# Redesigning a nanobody against an SgcJ/EcaC family oxidoreductase

The target, an Acidobacteriota SgcJ/EcaC family oxidoreductase or one domain of it: MSATYDAIQAGNANFMAAFQRGDAAGVAACYTADGQLLPPGSTPLSGTANITAFWQGAMSLGIKSAQLATQSIEERGDLAVEVGQYTLDIQPDGTAAMTDIGKYVVVWKNDGGTWKLHVDIWNTNNPA

The starting nanobody: EVQLVESGGGLVQAGGSLRLSCVASGIISAINLLAWYRQPPGNERDWVATIFQSLTSYADSVKGRFTVSRDNAKNTLYLQMNSLEPEDTATYYCWDFNNKIWGQGTLVTVSS

Predicted starting complex, target first:
């Protein structure tokens, strides 16, 4: 396993921990300052403020946790492409829990010695 | 602004079926988290069912009898209610978790 693999695993762990504690700013801090989200059903979102607002909205909506499982990583210098599976636990207050399983591609960028999420696209495995 | 309008309520005999509709005036995205609630006479509003994309969840009291679905092309949320019981008598509301809006409600009365 490479040093880049280990760094990406640590980055994903930080993302999941921030999400678990409801810290949208902490989740956004895992991205580069000019990072992009490409969510399903939305135009791209860029930058820390927009990424924070997106994840805050997701948390307020009732998304309780995100589990990230790396399937592959391909490193190209200061960039790396991760393909993985996500699991979202969804339970708005007063409702029964739901689980969304899907896949993602994240372009990671080495920003001054720290690997951060730079471009993040995902969609559900569930049928349309 | 998005507005939600329910329809399809009415009087039905126990054991019967009804299909409720909730039409949005604005665009409801596939990523909107949508729900049905109901308010029995003199009681608080109770959660009935939630839909997120193709994922659904139900209150125990309606599981197996009610089915929530959506037609994104028509901006419409549905609730199919089968095997209705007098305890299902309520005003039914649709709710959009993303926009934080309620519909006006549609009354369902189930007679014994």
């Amino acid at each position: 396993m490479s040093a880049t693999y280990d760094a990406i695993q640590a980055g994903n762990a930080n993302f999941m921990a921030a999400f678990q504690r409801g810290d949208a700013a902490g989740v956004a801090a895992c991205y580069t300052a000019d990072g992009q989200l490409l969510p399903p059903g939305s135009t791209p979102l860029s930058g820390t403020a927009n990424i924070t607002a997106f994840w805050q909205g997701a948390m307020s909506l009732g998304i309780k946790s995100a589990q990230l499982a790396t399937q592959s990583i391909e490193e190209r210098g200061d960039l790396a492409v991760e393909v993985g599976q996500y699991t979202l636990d969804i339970q708005p207050d007063g409702t029964a829990a739901m689980t969304d399983i899907g896949k993602y591609v994240v372009v990671w960028k080495n920003d001054g010695g720290t690997w951060k999420l730079h471009v993040d696209i995902w969609n559900t495995n569930n049928p349309a | 602004e998005v507005q939600l309008v329910e329809s399809g309520g009415g009087l039905v005999q126990a054991g019967g079926s009804l299909r409720l509709s909730c039409v949005a005036s604005g665009i409801i995205s596939a990523i909107n988290l949508l729900a049905w609630y109901r308010q029995p006479p003199g009681n608080e509003r109770d959660w009935v069912a939630t839909i997120f994309q193709s994922l659904t969840s139900y209150a125990d009291s309606v599981k197996g009898r009610f089915t929530v679905s959506r037609d994104n092309a028509k901006n419409t949320l549905y609730l199919q209610m089968n095997s209705l019981e007098p305890e299902d008598t309520a005003t039914y509301y649709c709710w959009d978790f993303n926009n934080k809006i309620w519909g006006q409600g549609t009354l369902v009365t189930v007679s014994s």

The site on the target includes helical residues F54, A58 and L61, strand residues such as L88, I90, M98, D100, W122 and T124, and loops carrying P40, P92, T95, A96 and N126. Much of it is hydrophobic, with a polar stretch around D100 and N126. The nanobody, numbered sequentially along its chain, meets it with all three CDRs and framework residue W47.

All structures and binding effects here are computed, not measured. Each variant is built on, and compared with, the baseline: the best design so far.

## 1. Q53N

With Q53N in CDR2, the nanobody is predicted to bind worse. Glutamine rests against the target's T124, while asparagine, one carbon shorter, makes no steady contact. Binder I31 also leaves target P40. In these surroundings, the shorter amide may not reach a partner.

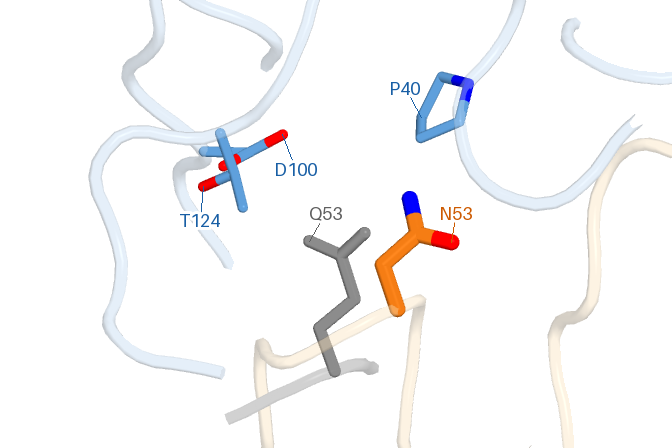
Q53N near target P40, D100 and T124, with the old side chain in gray, the new one in orange and target residues in blue. Throughout, dashed lines are the polar contacts of just the one model drawn; the text follows the consensus of the predictions, so the two can differ.

## 2. S29G

The CDR1 substitution S29G weakens predicted binding. Serine only grazes the target's G41, and glycine has no steady partner. The larger changes are elsewhere: binder I31 moves from target P40 to F54, A58 and L61, and binder Q53 loses target T124. Glycine may loosen the loop and let the pose shift.

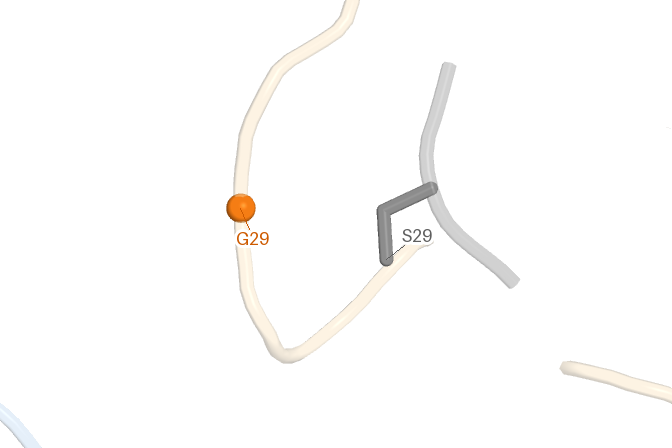
S29G, with the old binder laid onto the new pose and no target residue close enough to be drawn.

## 3. S54D

S54D, in CDR2, is predicted to bind far worse. Serine donates a hydrogen bond to the backbone of target P127, whereas aspartate merely leans on that residue. The lost bond need not be the cause: a larger, negatively charged group may simply sit poorly here.

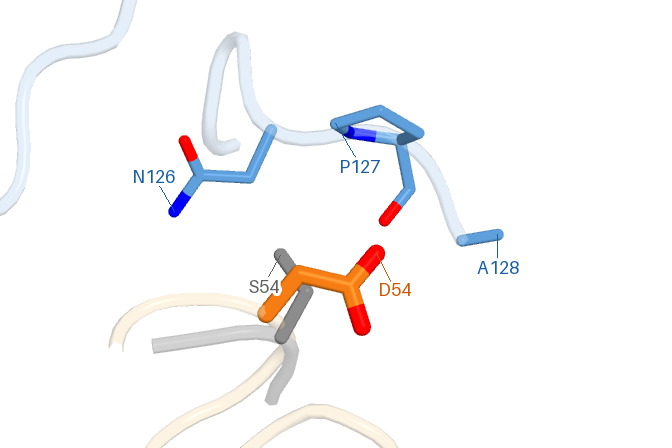
S54D beside target N126, P127 and A128.

## 4. L33Y

Putting L33Y into CDR1 brings a large drop in predicted binding. Both side chains touch the target's L61 and P92, so the contacts do not explain it. A rigid ring with a polar tip may fit this hydrophobic spot less well than a compact aliphatic group.

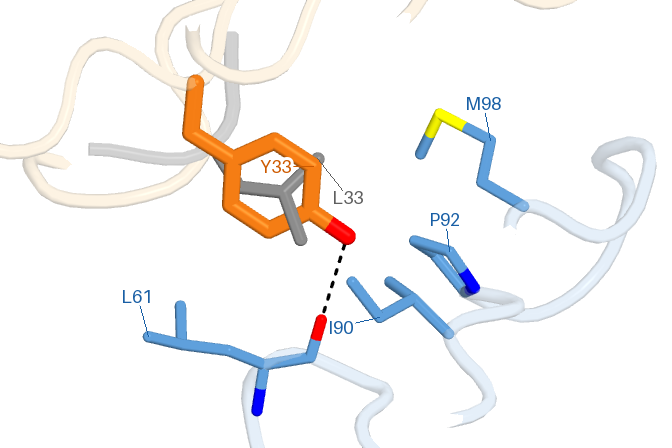
L33Y with target L61, I90, P92 and M98.

## 5. F97I

The CDR3 variant F97I is predicted to bind far worse. Phenylalanine lies against target P92, a favorable pairing of an aromatic face with a proline ring. With isoleucine, the complex cannot be modelled confidently, so the loss of that pairing is only a tentative explanation.

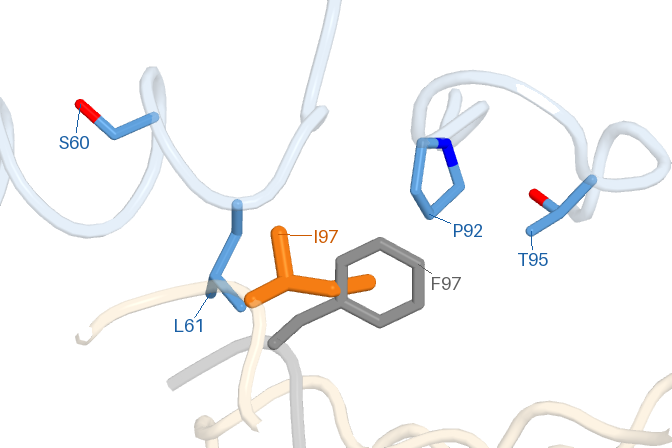
F97I with target S60, L61, P92 and T95.

## 6. I31F/L33I/Q53N/L55S

Together, I31F/L33I/Q53N/L55S are predicted to bind better, and this variant becomes the baseline. In CDR1, I31 touched target P40, but F31 settles among the target's F54, A58, I63 and W122, a hydrophobic cluster well suited to an aromatic ring. I33 keeps leucine's contacts with target L61 and P92.

In CDR2, N53 retains the contact with target T124 and adds a hydrogen bond to D100. S55 replaces a leucine that lay against that acidic residue, and bonds to target N126 and the T99 backbone. Binder S54 also gains contact with target N126, and binder S57 bonds to the target's A96 backbone.

No single substitution can take the credit. Q53N was unfavorable alone, so its effect may depend on its neighbors.

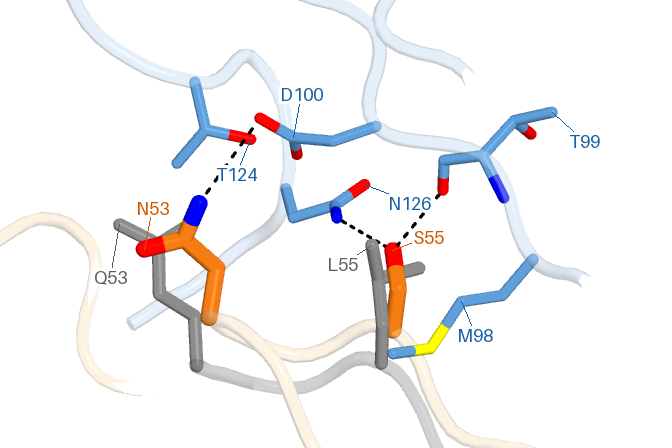
L55S and Q53N with target M98, T99, D100, T124 and N126.

## 7. F52T

Predicted binding falls sharply with F52T in CDR2. Phenylalanine spans the target's I90, M98 and D100, while threonine reaches only M98. Hydrogen bonds from binder N53, S54 and S57 disappear too, suggesting that the ring both fills space and positions the surrounding loop.

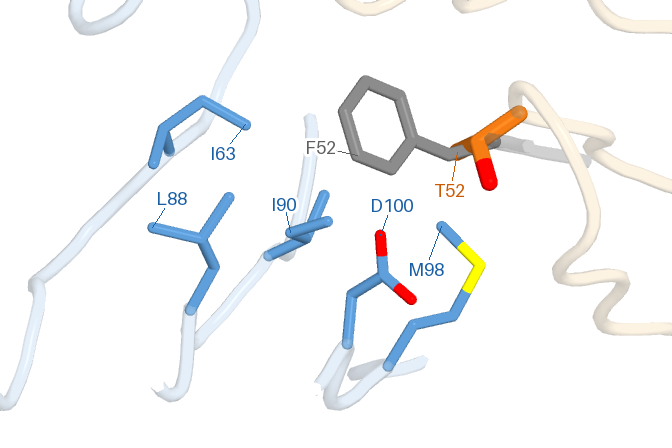
F52T with target I63, L88, I90, M98 and D100.

## 8. T50I

T50I, also in CDR2, is predicted to bind far worse. Isoleucine keeps threonine's contact with target M98 and adds T95, but binder S57 loses its hold on target A96, including the backbone hydrogen bond. The extra bulk may push these surfaces apart.

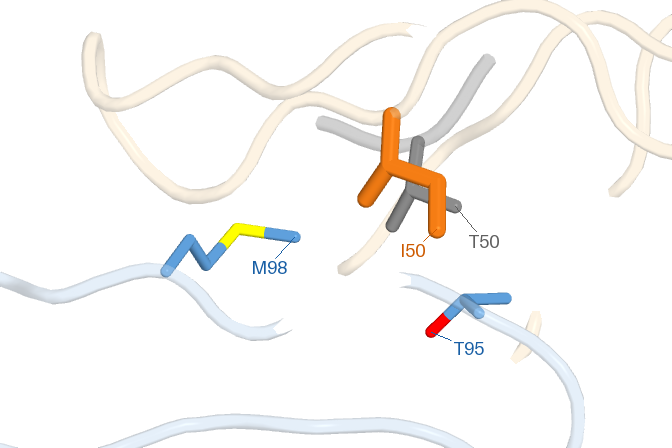
T50I beside target T95 and M98.

## 9. A30W/T50W/S55R/N98Y

The combination A30W/T50W/S55R/N98Y is expected to bind worse. W30 adds target G41 to alanine's contact with P40. W50 reaches beyond target M98 to I90, P92 and T95, hydrogen bonding to the last. R55 keeps the bond to the target's T99 backbone and touches M98 and N126, but no longer bonds to N126. In CDR3, Y98 swaps target L61 for G57.

Elsewhere, binder K100 gains a bond to the target's S60 backbone, while binder S54 loses target N126 and binder S57 loses target A96. Bulky side chains may be displacing useful contacts, though their individual effects cannot be separated.

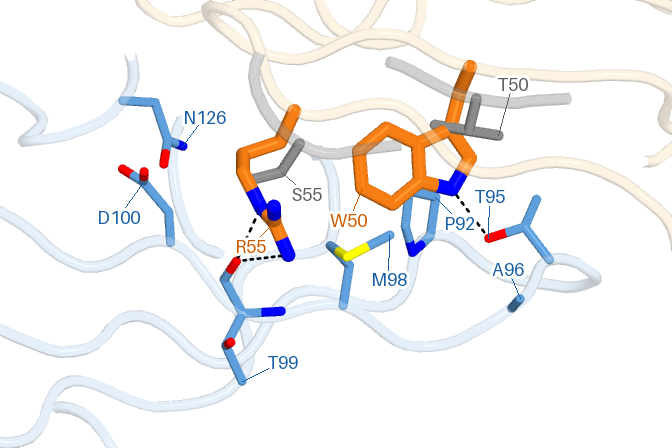
T50W and S55R with target P92, T95, A96, M98, T99, D100 and N126.

## 10. I28L

I28L leaves predicted binding about the same. Neither side chain at this CDR1 position makes steady contact with the target, which fits a neutral exchange of similar residues. The baseline keeps isoleucine.

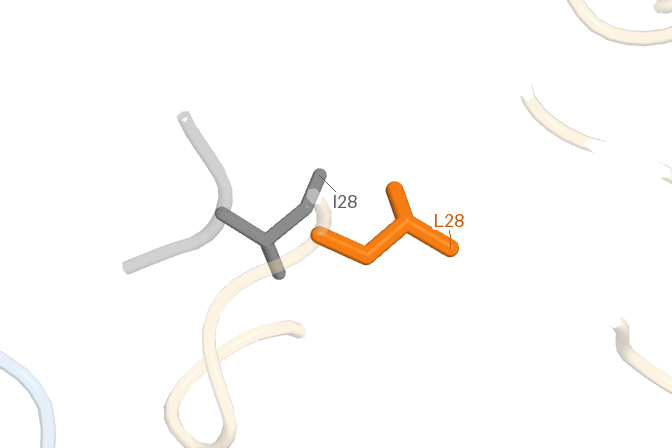
I28L, with no target residue close enough to be drawn.

## 11. S55H

With S55H, the nanobody is predicted to bind far worse. Histidine preserves serine's bonds to target N126 and the T99 backbone, adds one to D100, and presses against these residues. Binder F31 also gains target L61. However, binder N53 loses target D100 and T124, and binder S54 loses target N126. The ring seems to win its contacts at its neighbors' expense.

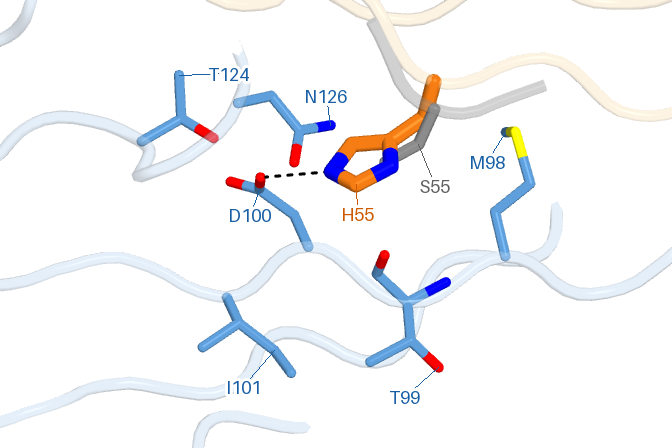
S55H with target M98, T99, D100, I101, T124 and N126.

## 12. N98Q

N98Q, in CDR3, is predicted to bind better and joins the baseline. Both amides lie against the target's L61, and binder F31 now also reaches target L88. Glutamine's extra methylene may suit the leucine surface and let CDR1 settle deeper, although the contacts change little.

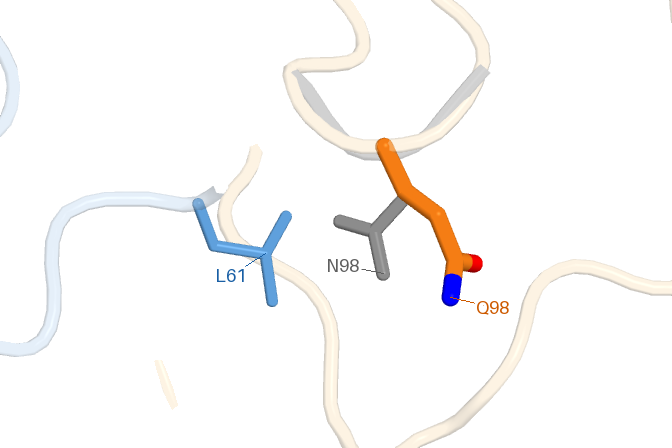
N98Q beside target L61.

## 13. T56G

Predicted binding is essentially unchanged by T56G. Threonine and glycine both just brush target M98, so this CDR2 side chain appears to contribute little. The baseline keeps threonine.

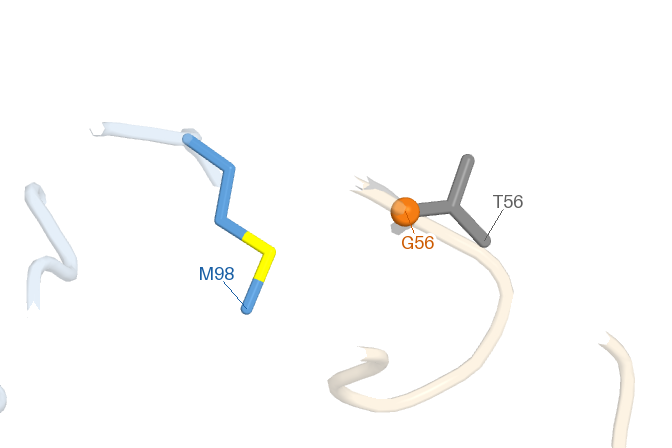
T56G near target M98.

## 14. F31E/S54T/T56S/Y58R

The variant F31E/S54T/T56S/Y58R is predicted to bind far worse. F31 was nestled among target F54, A58, I63, L88 and W122, whereas E31 touches only P40. T54 trades serine's bond to the target's P127 backbone for one to N126. S56 still skims target M98, R58 loses tyrosine's faint contact with target A96, and binder F52 picks up target M98.

Replacing a buried ring with a charge is the likeliest cause, but this variant does not isolate it.

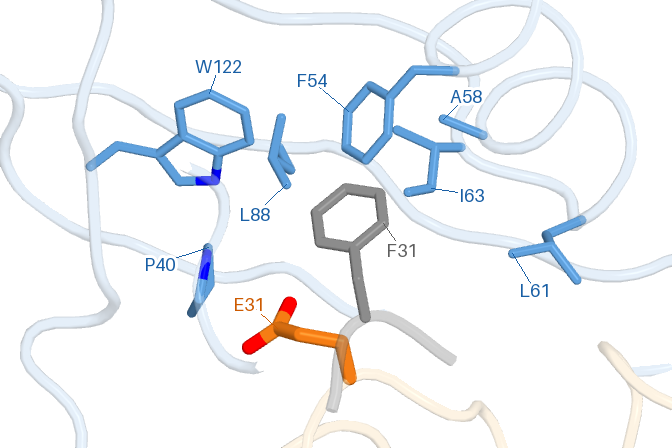
F31E with target P40, F54, A58, L61, I63, L88 and W122.

## 15. S54G

S54G improves predicted binding and is carried forward. Glycine gives up the hydrogen bond to the target's P127 backbone and only lightly touches N126, so the contacts do not account for the gain. It may ease crowding or allow a more relaxed CDR2 turn. This also suggests that aspartate's earlier problem was size or charge, rather than the missing bond.

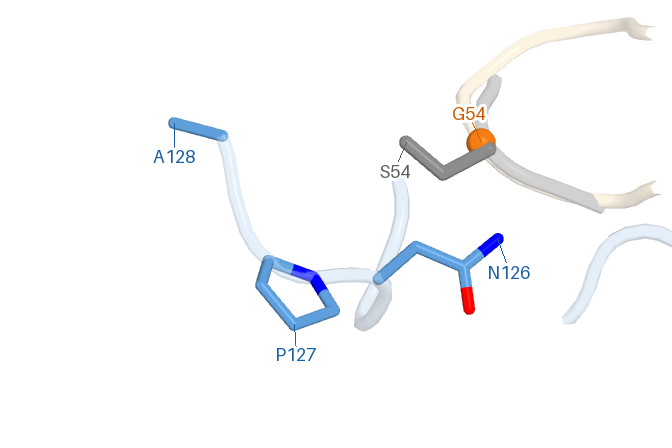
S54G beside target N126, P127 and A128.

## 16. I51L/N53H/S55Y/Q98F

I51L/N53H/S55Y/Q98F causes a steep fall in predicted binding. L51 loses a marginal contact with target M98. H53 keeps target T124 and a backbone bond to N126, but loses the bond to D100. Y55 lies across target T99, D100 and N126, exchanging serine's bonds for one to the I101 backbone. F98 touches target L61, as glutamine did.

Binder I33 also loses target L61 and I90, and binder F52 loses target L88. The larger rings may disrupt both the polar network and the hydrophobic fit, with the blame impossible to divide.

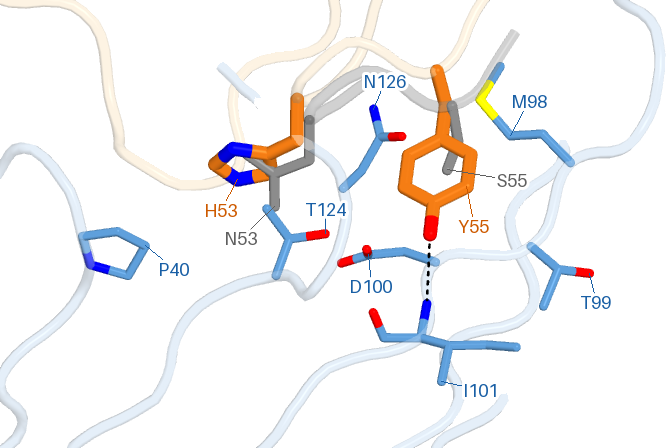
S55Y and N53H with target P40, M98, T99, D100, I101, T124 and N126.

## 17. I51Y/T56V/S57P/F97Y

With I51Y/T56V/S57P/F97Y, the design is predicted to bind worse. Y51 and V56 lose their predecessors' light contacts with target M98. P57 still touches target A96 and M98, but proline has no hydrogen bond donor, and the bond to the A96 backbone goes. Y97 stays against target P92.

Binder A30 gains target F54, F31 gains target L61, and W47 bonds to target T95. Meanwhile, binder F31 and F52 lose target L88, and I33 loses target I90. Shallower packing and the missing bond may both contribute.

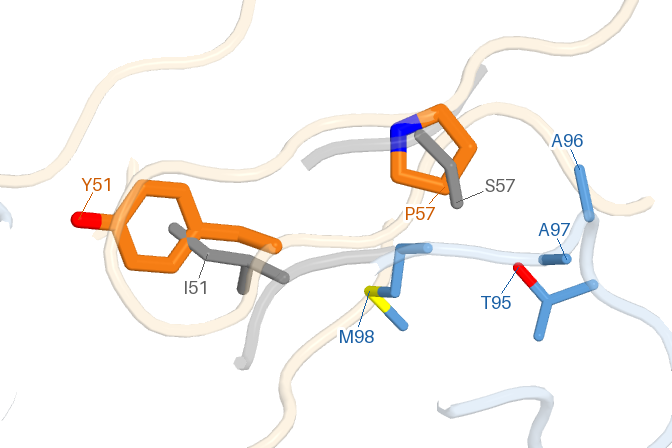
S57P and I51Y with target T95, A96, A97 and M98.

## The best design

The best design carries I31F/L33I/Q53N/S54G/L55S/N98Q. It is predicted to bind far better than the starting nanobody, and its interface is modelled with confidence.

Its sequence: EVQLVESGGGLVQAGGSLRLSCVASGIISAFNILAWYRQPPGNERDWVATIFNGSTSYADSVKGRFTVSRDNAKNTLYLQMNSLEPEDTATYYCWDFQNKIWGQGTLVTVSS

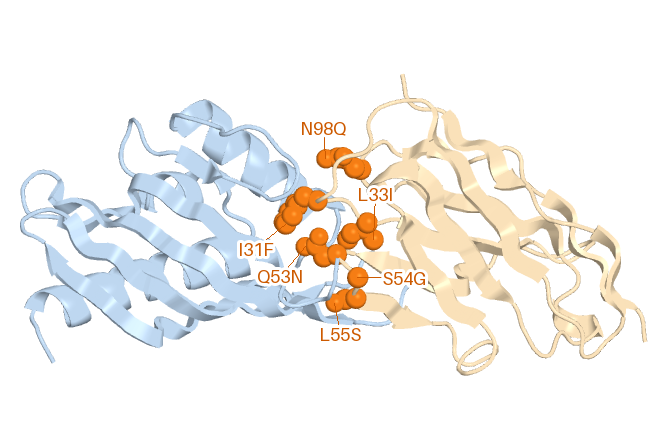
The whole final complex, with the target in pale blue, the binder in pale orange and side chains that differ from the start as orange spheres.

## What this target wants from a binder

The predictions favor aromatic anchors on the hydrophobic surface. Binder F31 sits among target F54, A58, I63, L88 and W122, binder F52 covers target I63, L88, I90 and D100, and binder F97 lies against target P92. Around them, they favor an aliphatic residue at binder position 33 and glutamine at 98, both meeting target L61. Framework W47, never varied, rests on target T95 and A96.

Elsewhere in CDR2, the predictions favor small, mostly polar residues. Binder N53 and S55 bond to the target's D100, N126 and T99 backbone, binder S57 bonds to its A96 backbone, and binder T50 fits against its M98. Glycine is preferred at binder position 54, while positions 28 and 56 tolerate the single substitutions tried.

The predictions argue against removing the binder's aromatic anchors, and against glycine at 29, tyrosine at 33 or aspartate at 54. They also disfavor extra bulk at binder positions 50 and 55, where new contacts tend to cost neighboring residues their hydrogen bonds.